# Reading the interface between a minibinder and a DUF3842 protein

The starting design is a 71-residue minibinder that sits against a bacterial DUF3842 family protein. Its third helix lies on a target helix, and its strand pairs with a target strand.

Target sequence: MKIAVIDGQGGGVGKAIVQALKPHLAEIDELLALGTNATATVTMLKSGASIGATGENAIIYNASRVDIIAGPIGIIIANALYGEISPKIASAVAESSATKVLIPIDRCRLIIPGASSRTLQTNIKDAVEQIIALMSEGSS

Starting design: SMPLADLRRKSRAELIRIAEDALERGEFDDALDAIAVAAARYGVDFVVYRSPDGPAMRRALNEILERLRAR

A model of the two together, with the target as the first chain:
């Protein structure tokens, strides 16, 4: 299974996802760290991603070529993350046939009933469990 | 290895020198930290395939440094 983790800014959400997924990856699985900036990419790469790539073109290219896309929900919102998520990135991620496992963040003027009562840490844990479940479906 | 906050205070020339020195020592994660700070500041995109092969990693990181020197 091929998993892309997309993040920007300091890569903190992406780092947490990569760290939590790493022990559950089989040898056949690939974990791609796709950063909108180099700091986010390196942060995730050092946490155990197999491939690190930075930039709009890398994100757009890989968004249609993975099974799962994970990251902060801002990756499908045009101009989110202080403009780091271009409209082209948001469209490519949203249009992908990959399963999207997205973490709600308070700073997007976004209310998702049921999600806003939980900590970021809990939301990341739940996201990782969903990804692990998806990987198990593909392996049997 | 240097904290990212300290690297963010370095000039372009200092970041490149820090990365070059780390590559000389085979400290690829240290080189990546300096490269990441410089690449983010000056808008350089890149791809890294994580490899245990030291010569392959050195070649890949040197290519990024050449692009940083050109900016």

Binder L32 and A36 rest on target V42, while binder D29 and D33 meet target K46, D33 through a salt bridge. Backbone hydrogen bonds join binder F46, V48 and R50 to target T54, G52 and S50, respectively.

All structures and binding effects here are computed, not measured. Each trial mutates the parent, meaning the best design so far. Residues belong to the binder unless marked as the target's.

## Trial 1: R50A

Q: Is the R50A variant predicted to bind less well than the parent?

A: No, about as well. This loop residue bonds to target S50 through its backbone. Alanine keeps that bond and also rests against the serine, which may explain the tolerance. The parent stays.

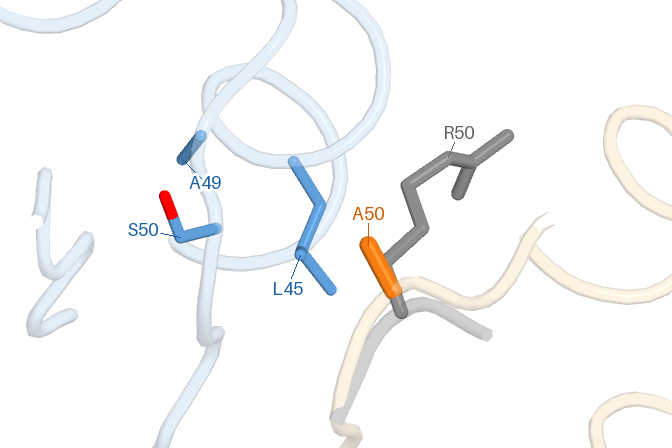
R50A beside target L45, A49 and S50, with the old side chain gray, the new one orange and target residues blue. Dashes in these pictures mark polar contacts in a single prediction; the description keeps to bonds found in a majority of the models.

## Trial 2: A40D

Q: With A40D, would the modelled binder hold the target more firmly?

A: Yes, far more firmly. In helix 3, alanine only grazes target A38 and T39. Aspartate lies against target N37 and A38, and hydrogen-bonds to the backbone of target A38 and T39 and to the latter's side chain. It probably caps the start of the target helix, where free backbone NH groups suit a negative charge. A40D is carried forward.

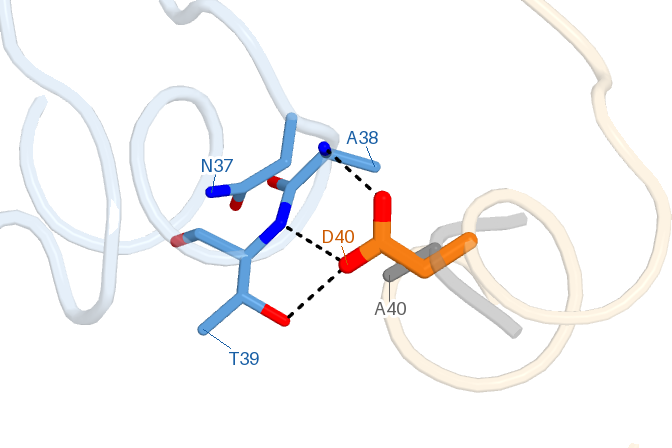
A40D beside target N37, A38 and T39.

## Trial 3: L32K

Q: Might the L32K variant be expected to bind more poorly?

A: Yes, much poorer binding is expected. Both side chains reach target V42 from helix 3, but lysine brings a charge to a nonpolar contact, a likely cost. D45 also loses touch with target T54.

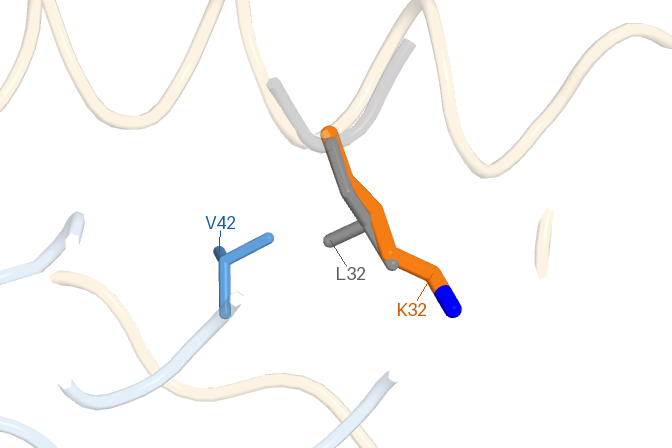
L32K beside target V42.

## Trial 4: A36V

Q: Could you tell me whether A36V improves the predicted affinity?

A: No, it drops sharply. Valine keeps alanine's contacts with target A38 and V42 and adds target T39, but D33 no longer packs against target K46. Branching close to the backbone may sit awkwardly between the two helices.

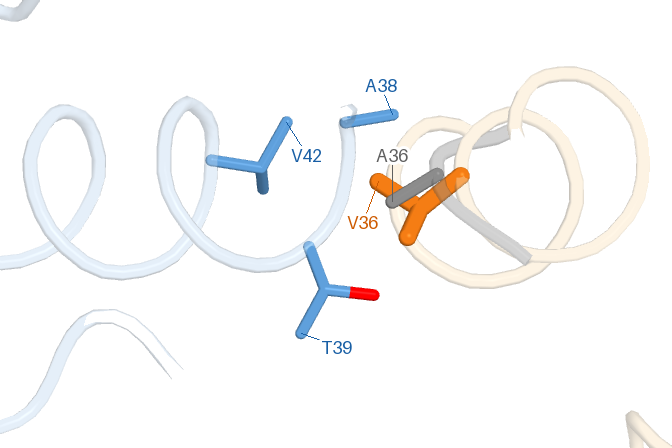
A36V beside target A38, T39 and V42.

## Trial 5: V48L and Y49R

Q: Is the variant with V48L and Y49R predicted to bind less well than the parent?

A: No, it is predicted to bind better. On the strand, L48 retains the contact with target L45 and the backbone bond to target G52. R49 lies on target I51, as tyrosine does, and adds a salt bridge to target E30. The charge pair, the larger nonpolar side chain or both could be responsible. Both mutations are carried forward.

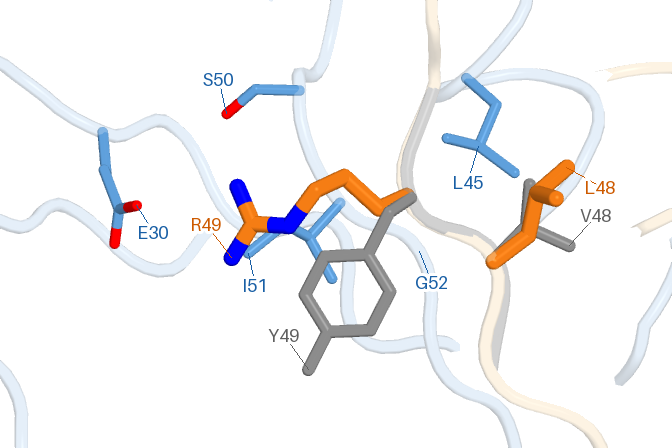
V48L and Y49R beside target E30, L45, S50, I51 and G52.

## Trial 6: L48E

Q: With L48E, would the modelled grip be firmer?

A: No, far weaker. Glutamate preserves the backbone bond to target G52 and still meets target L45, but a carboxylate against leucine probably gives up water without compensation. The contact between D45 and target T54 also disappears.

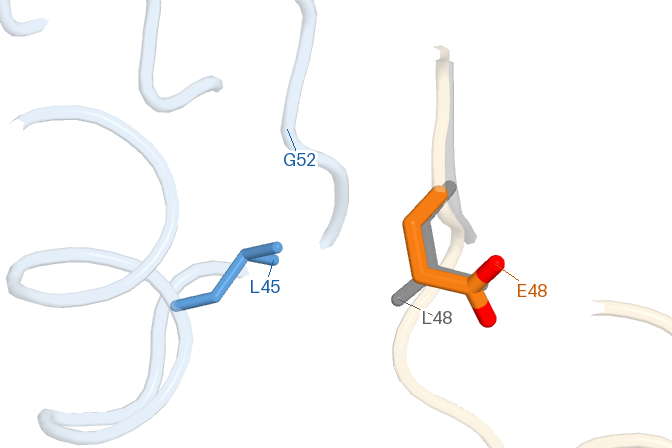
L48E beside target L45 and G52.

## Trial 7: D40F

Q: Might D40F be expected to weaken binding?

A: Yes, it should weaken it greatly. Phenylalanine touches only target N37 and makes none of aspartate's hydrogen bonds, consistent with losing a helix cap. A36 also parts from target A38.

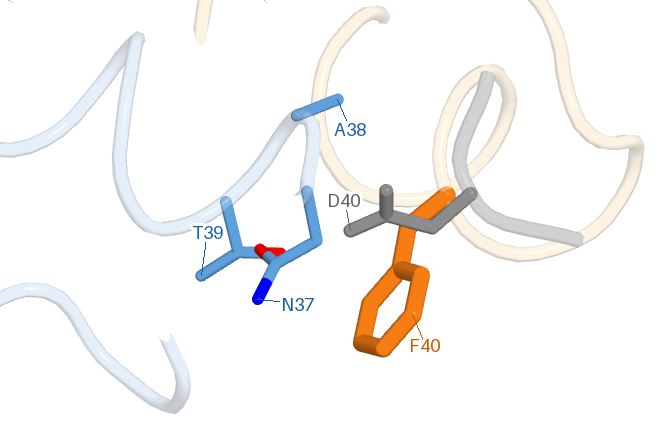
D40F beside target N37, A38 and T39.

## Trial 8: A39F

Q: Does A39F improve the computed affinity?

A: No, it falls steeply. Either residue at this helix 3 position only brushes target A38, and F46 gains a contact with target V42. The contacts do not explain the loss.

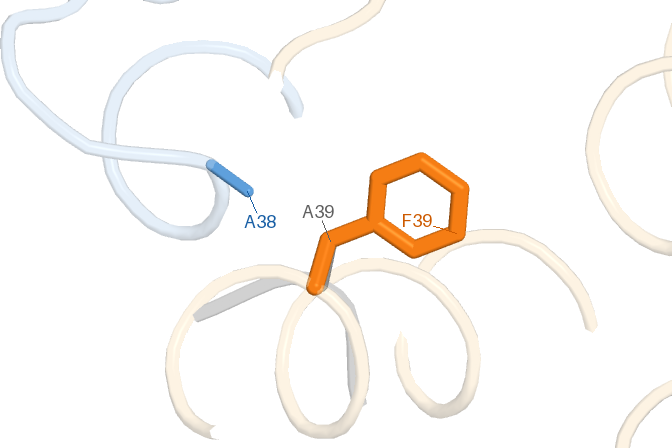
A39F beside target A38.

## Trial 9: F46T

Q: Is the F46T variant predicted to bind less well than the parent?

A: Yes, far less well. Threonine keeps the strand's backbone bond to target T54 and adds another hydrogen bond to it. However, the ring's contact with target A38 is gone, and D45 slips off target T54. The polar gain apparently cannot replace the lost packing.

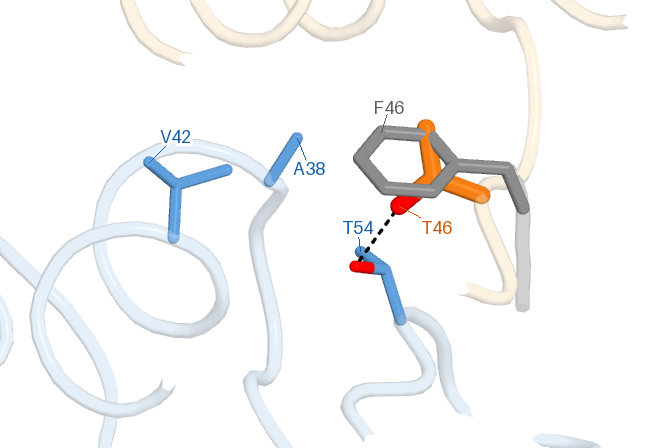
F46T beside target A38, V42 and T54.

## Trial 10: L48N

Q: Would L48N give the modelled binder a firmer hold?

A: No, a much looser one. The backbone bond to target G52 survives, but asparagine loses contact with target L45, and D45 with target T54. New F46 contacts with target T41, V42 and L45 do not make up for this. Together with L48E, this suggests that position 48 needs a nonpolar side chain.

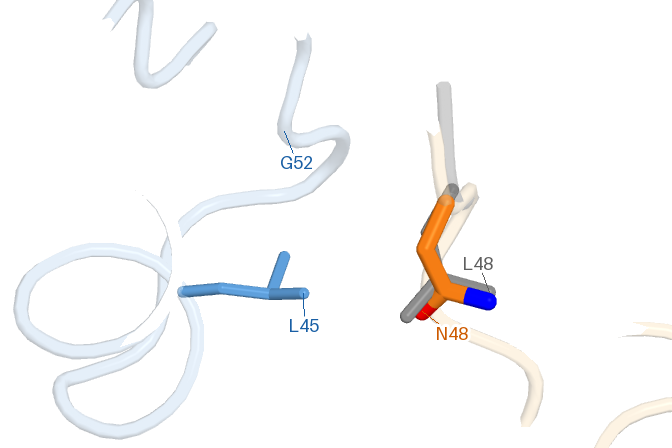
L48N beside target L45 and G52.

## Trial 11: A36Y

Q: Might the A36Y variant be expected to bind more poorly?

A: Yes, far more poorly. Alanine fits against target A38 and V42, where a rigid ring may lack room. The variant cannot be placed reliably on the target, so its contacts are unknown.

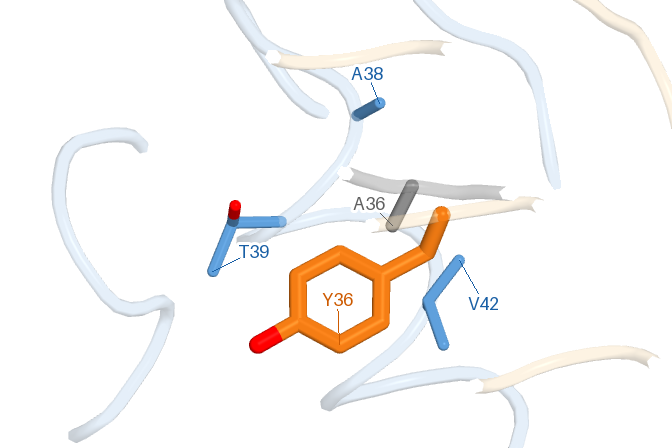
A36Y beside target A38, T39 and V42.

## Trial 12: R50F

Q: Could you say whether R50F raises the predicted affinity?

A: No, it drops greatly. Arginine's backbone bonds to target S50, but the variant yields no trustworthy arrangement for comparison. Since alanine is tolerated here, the added ring is a likelier cause than the missing charge.

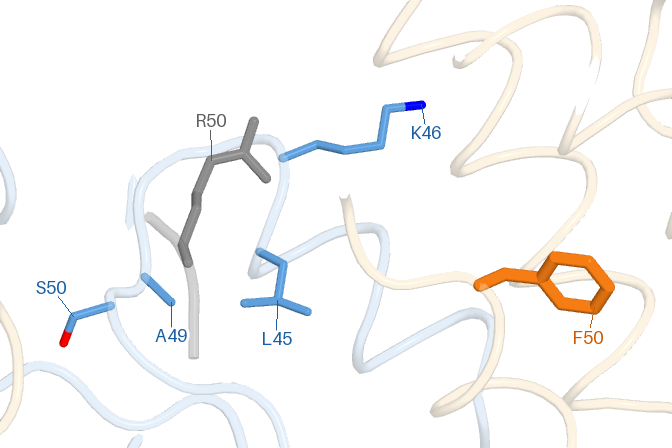
R50F laid onto the parent's pose, beside target L45, K46, A49 and S50.

## Trial 13: D33Y and D40N

Q: Is the variant with D33Y and D40N predicted to bind less well than the parent?

A: Yes, far less well. Y33 rests on target V42 and K46 but forfeits the salt bridge. N40 still hydrogen-bonds to the backbone of target A38 and the side chain of target T39, but loses the bond to that threonine's backbone and the contact with target N37. Each mutation removes a negative charge from helix 3, and their effects cannot be separated.

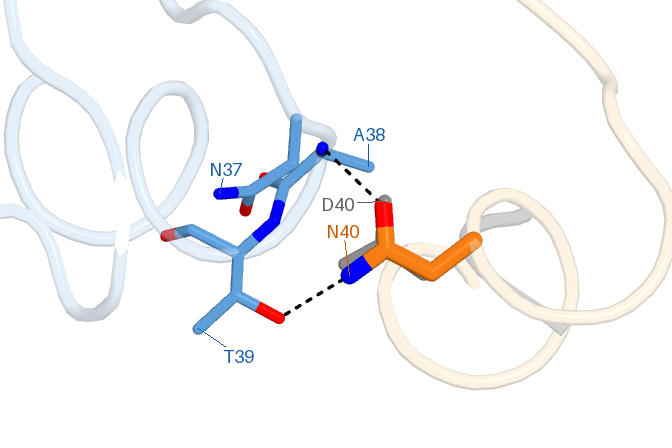
D40N beside target N37, A38 and T39.

## Trial 14: D40E

Q: With D40E, would the modelled binder hold on more firmly?

A: No, far less firmly. Glutamate keeps the charge but is one carbon longer, perhaps too long to reproduce aspartate's bonds to target A38 and T39. No dependable model of the complex is available to confirm this.

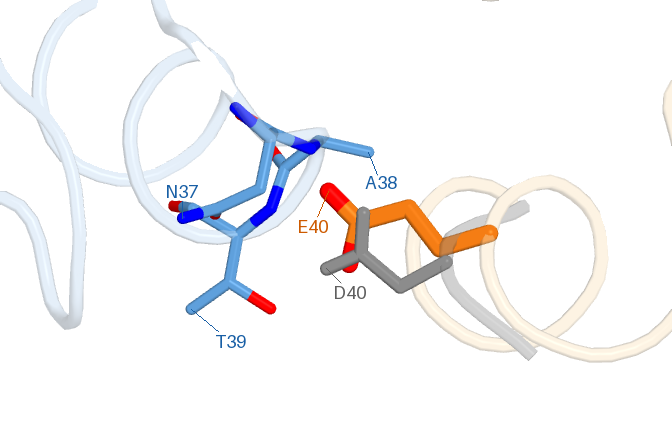
D40E laid onto the parent's pose, beside target N37, A38 and T39.

## Trial 15: A36K

Q: Might poorer binding be expected from A36K?

A: No, binding should be similar. Lysine retains the contacts with target A38 and V42 and adds target T39, though it nears the like charge of target K46. Its flexible, unbranched chain may adapt where valine and tyrosine cannot. The parent stays.

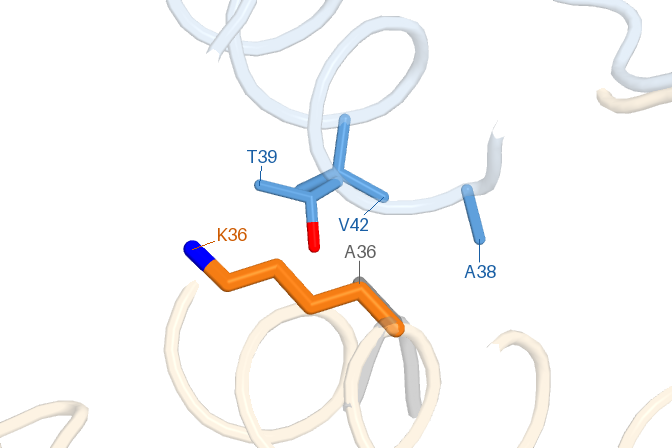
A36K beside target A38, T39 and V42.

## Trial 16: A38L

Q: Does the binder mutation A38L improve the predicted affinity?

A: Yes, it improves. Neither residue at this helix 3 position contacts the target consistently. Elsewhere, D45 and the F46 backbone gain hydrogen bonds to target T54, and F46 now packs against it. The effect seems indirect, perhaps through the binder's own packing. A38L is carried forward.

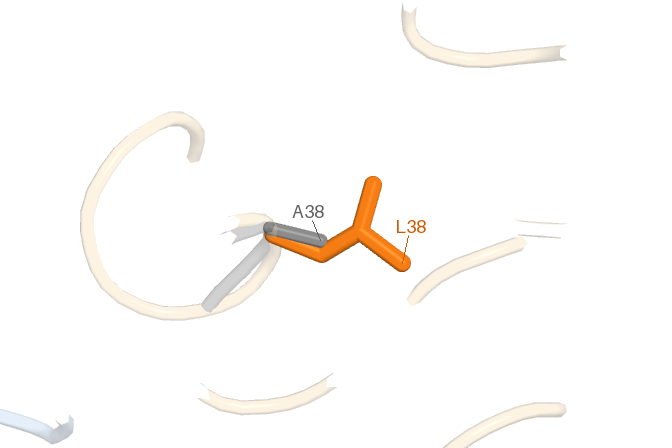
Binder A38L, with no target residue near enough to draw.

## Trial 17: R9A and R50K

Q: Is the variant with R9A and R50K predicted to bind less well than the parent?

A: No, about as well. Position 9, in helix 1, has no lasting target contact either way. K50 keeps the parent's contact with target L45 and backbone bond to target S50, and adds a hydrogen bond to the backbone of target L45. The pair brings no clear gain and is not kept.

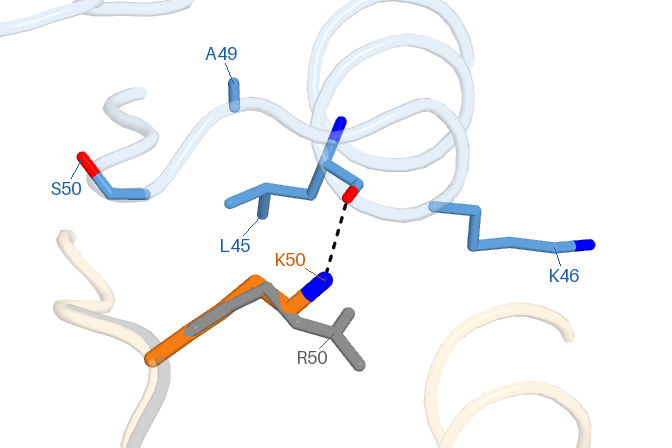
R50K beside target L45, K46, A49 and S50.

## Trial 18: V44H

Q: Would V44H make the modelled hold firmer?

A: No, less firm. Valine in this loop just skims target T54, and histidine makes no persistent contact. The interactions with target T54 that appear with A38L are lost, suggesting that V44 helps position D45 and F46.

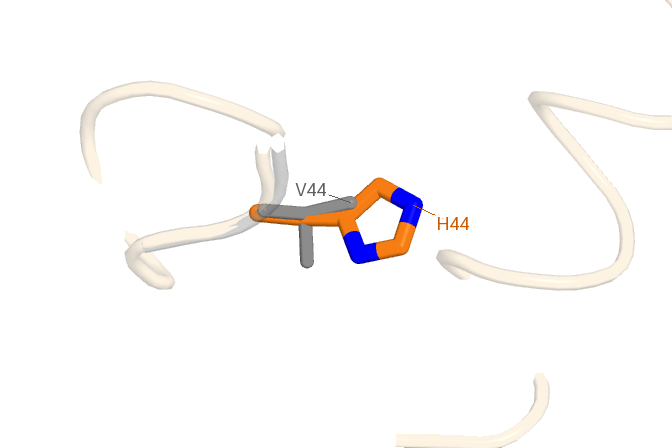
V44H, with no target residue near enough to draw.

## The final design and what the target favors

The best design carries A38L, A40D, V48L and Y49R. It is predicted to bind far better than the start, with a confidently modelled interface.

Final design: SMPLADLRRKSRAELIRIAEDALERGEFDDALDAIAVLADRYGVDFVLRRSPDGPAMRRALNEILERLRAR

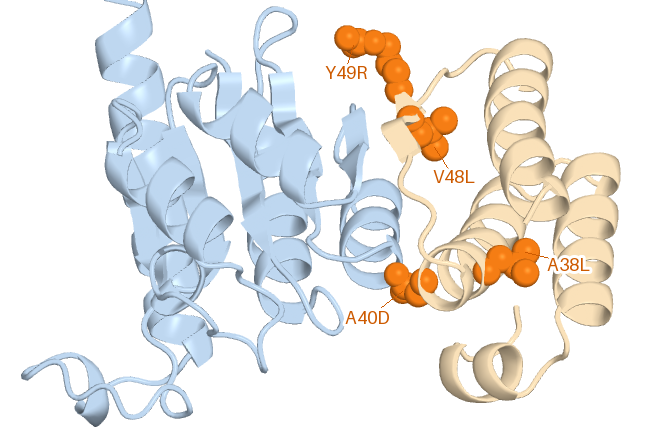
The final complex, with the target pale blue, the binder pale orange and side chains that differ from the start as orange spheres.

On helix 3, the predictions favor aspartate at 40, facing the start of the target helix, leucine at 32 against target V42, and alanine at 36, where lysine is also tolerated. D33 pairs with target K46, though its contribution is not tested alone.

Along the strand, they favor backbone pairing supported by F46 on target A38 and a nonpolar residue at 48 on target L45. R49 reaches target E30 and is favored together with L48. Binder L38 and V44 appear to help indirectly, and position 50 accepts arginine, alanine or, alongside R9A, lysine.

The predictions argue against lysine at 32, valine at 36, histidine at 44, threonine at 46, polar residues at 48, and aromatic rings at 36, 39, 40 or 50. At position 40, even glutamate is a poor substitute for aspartate.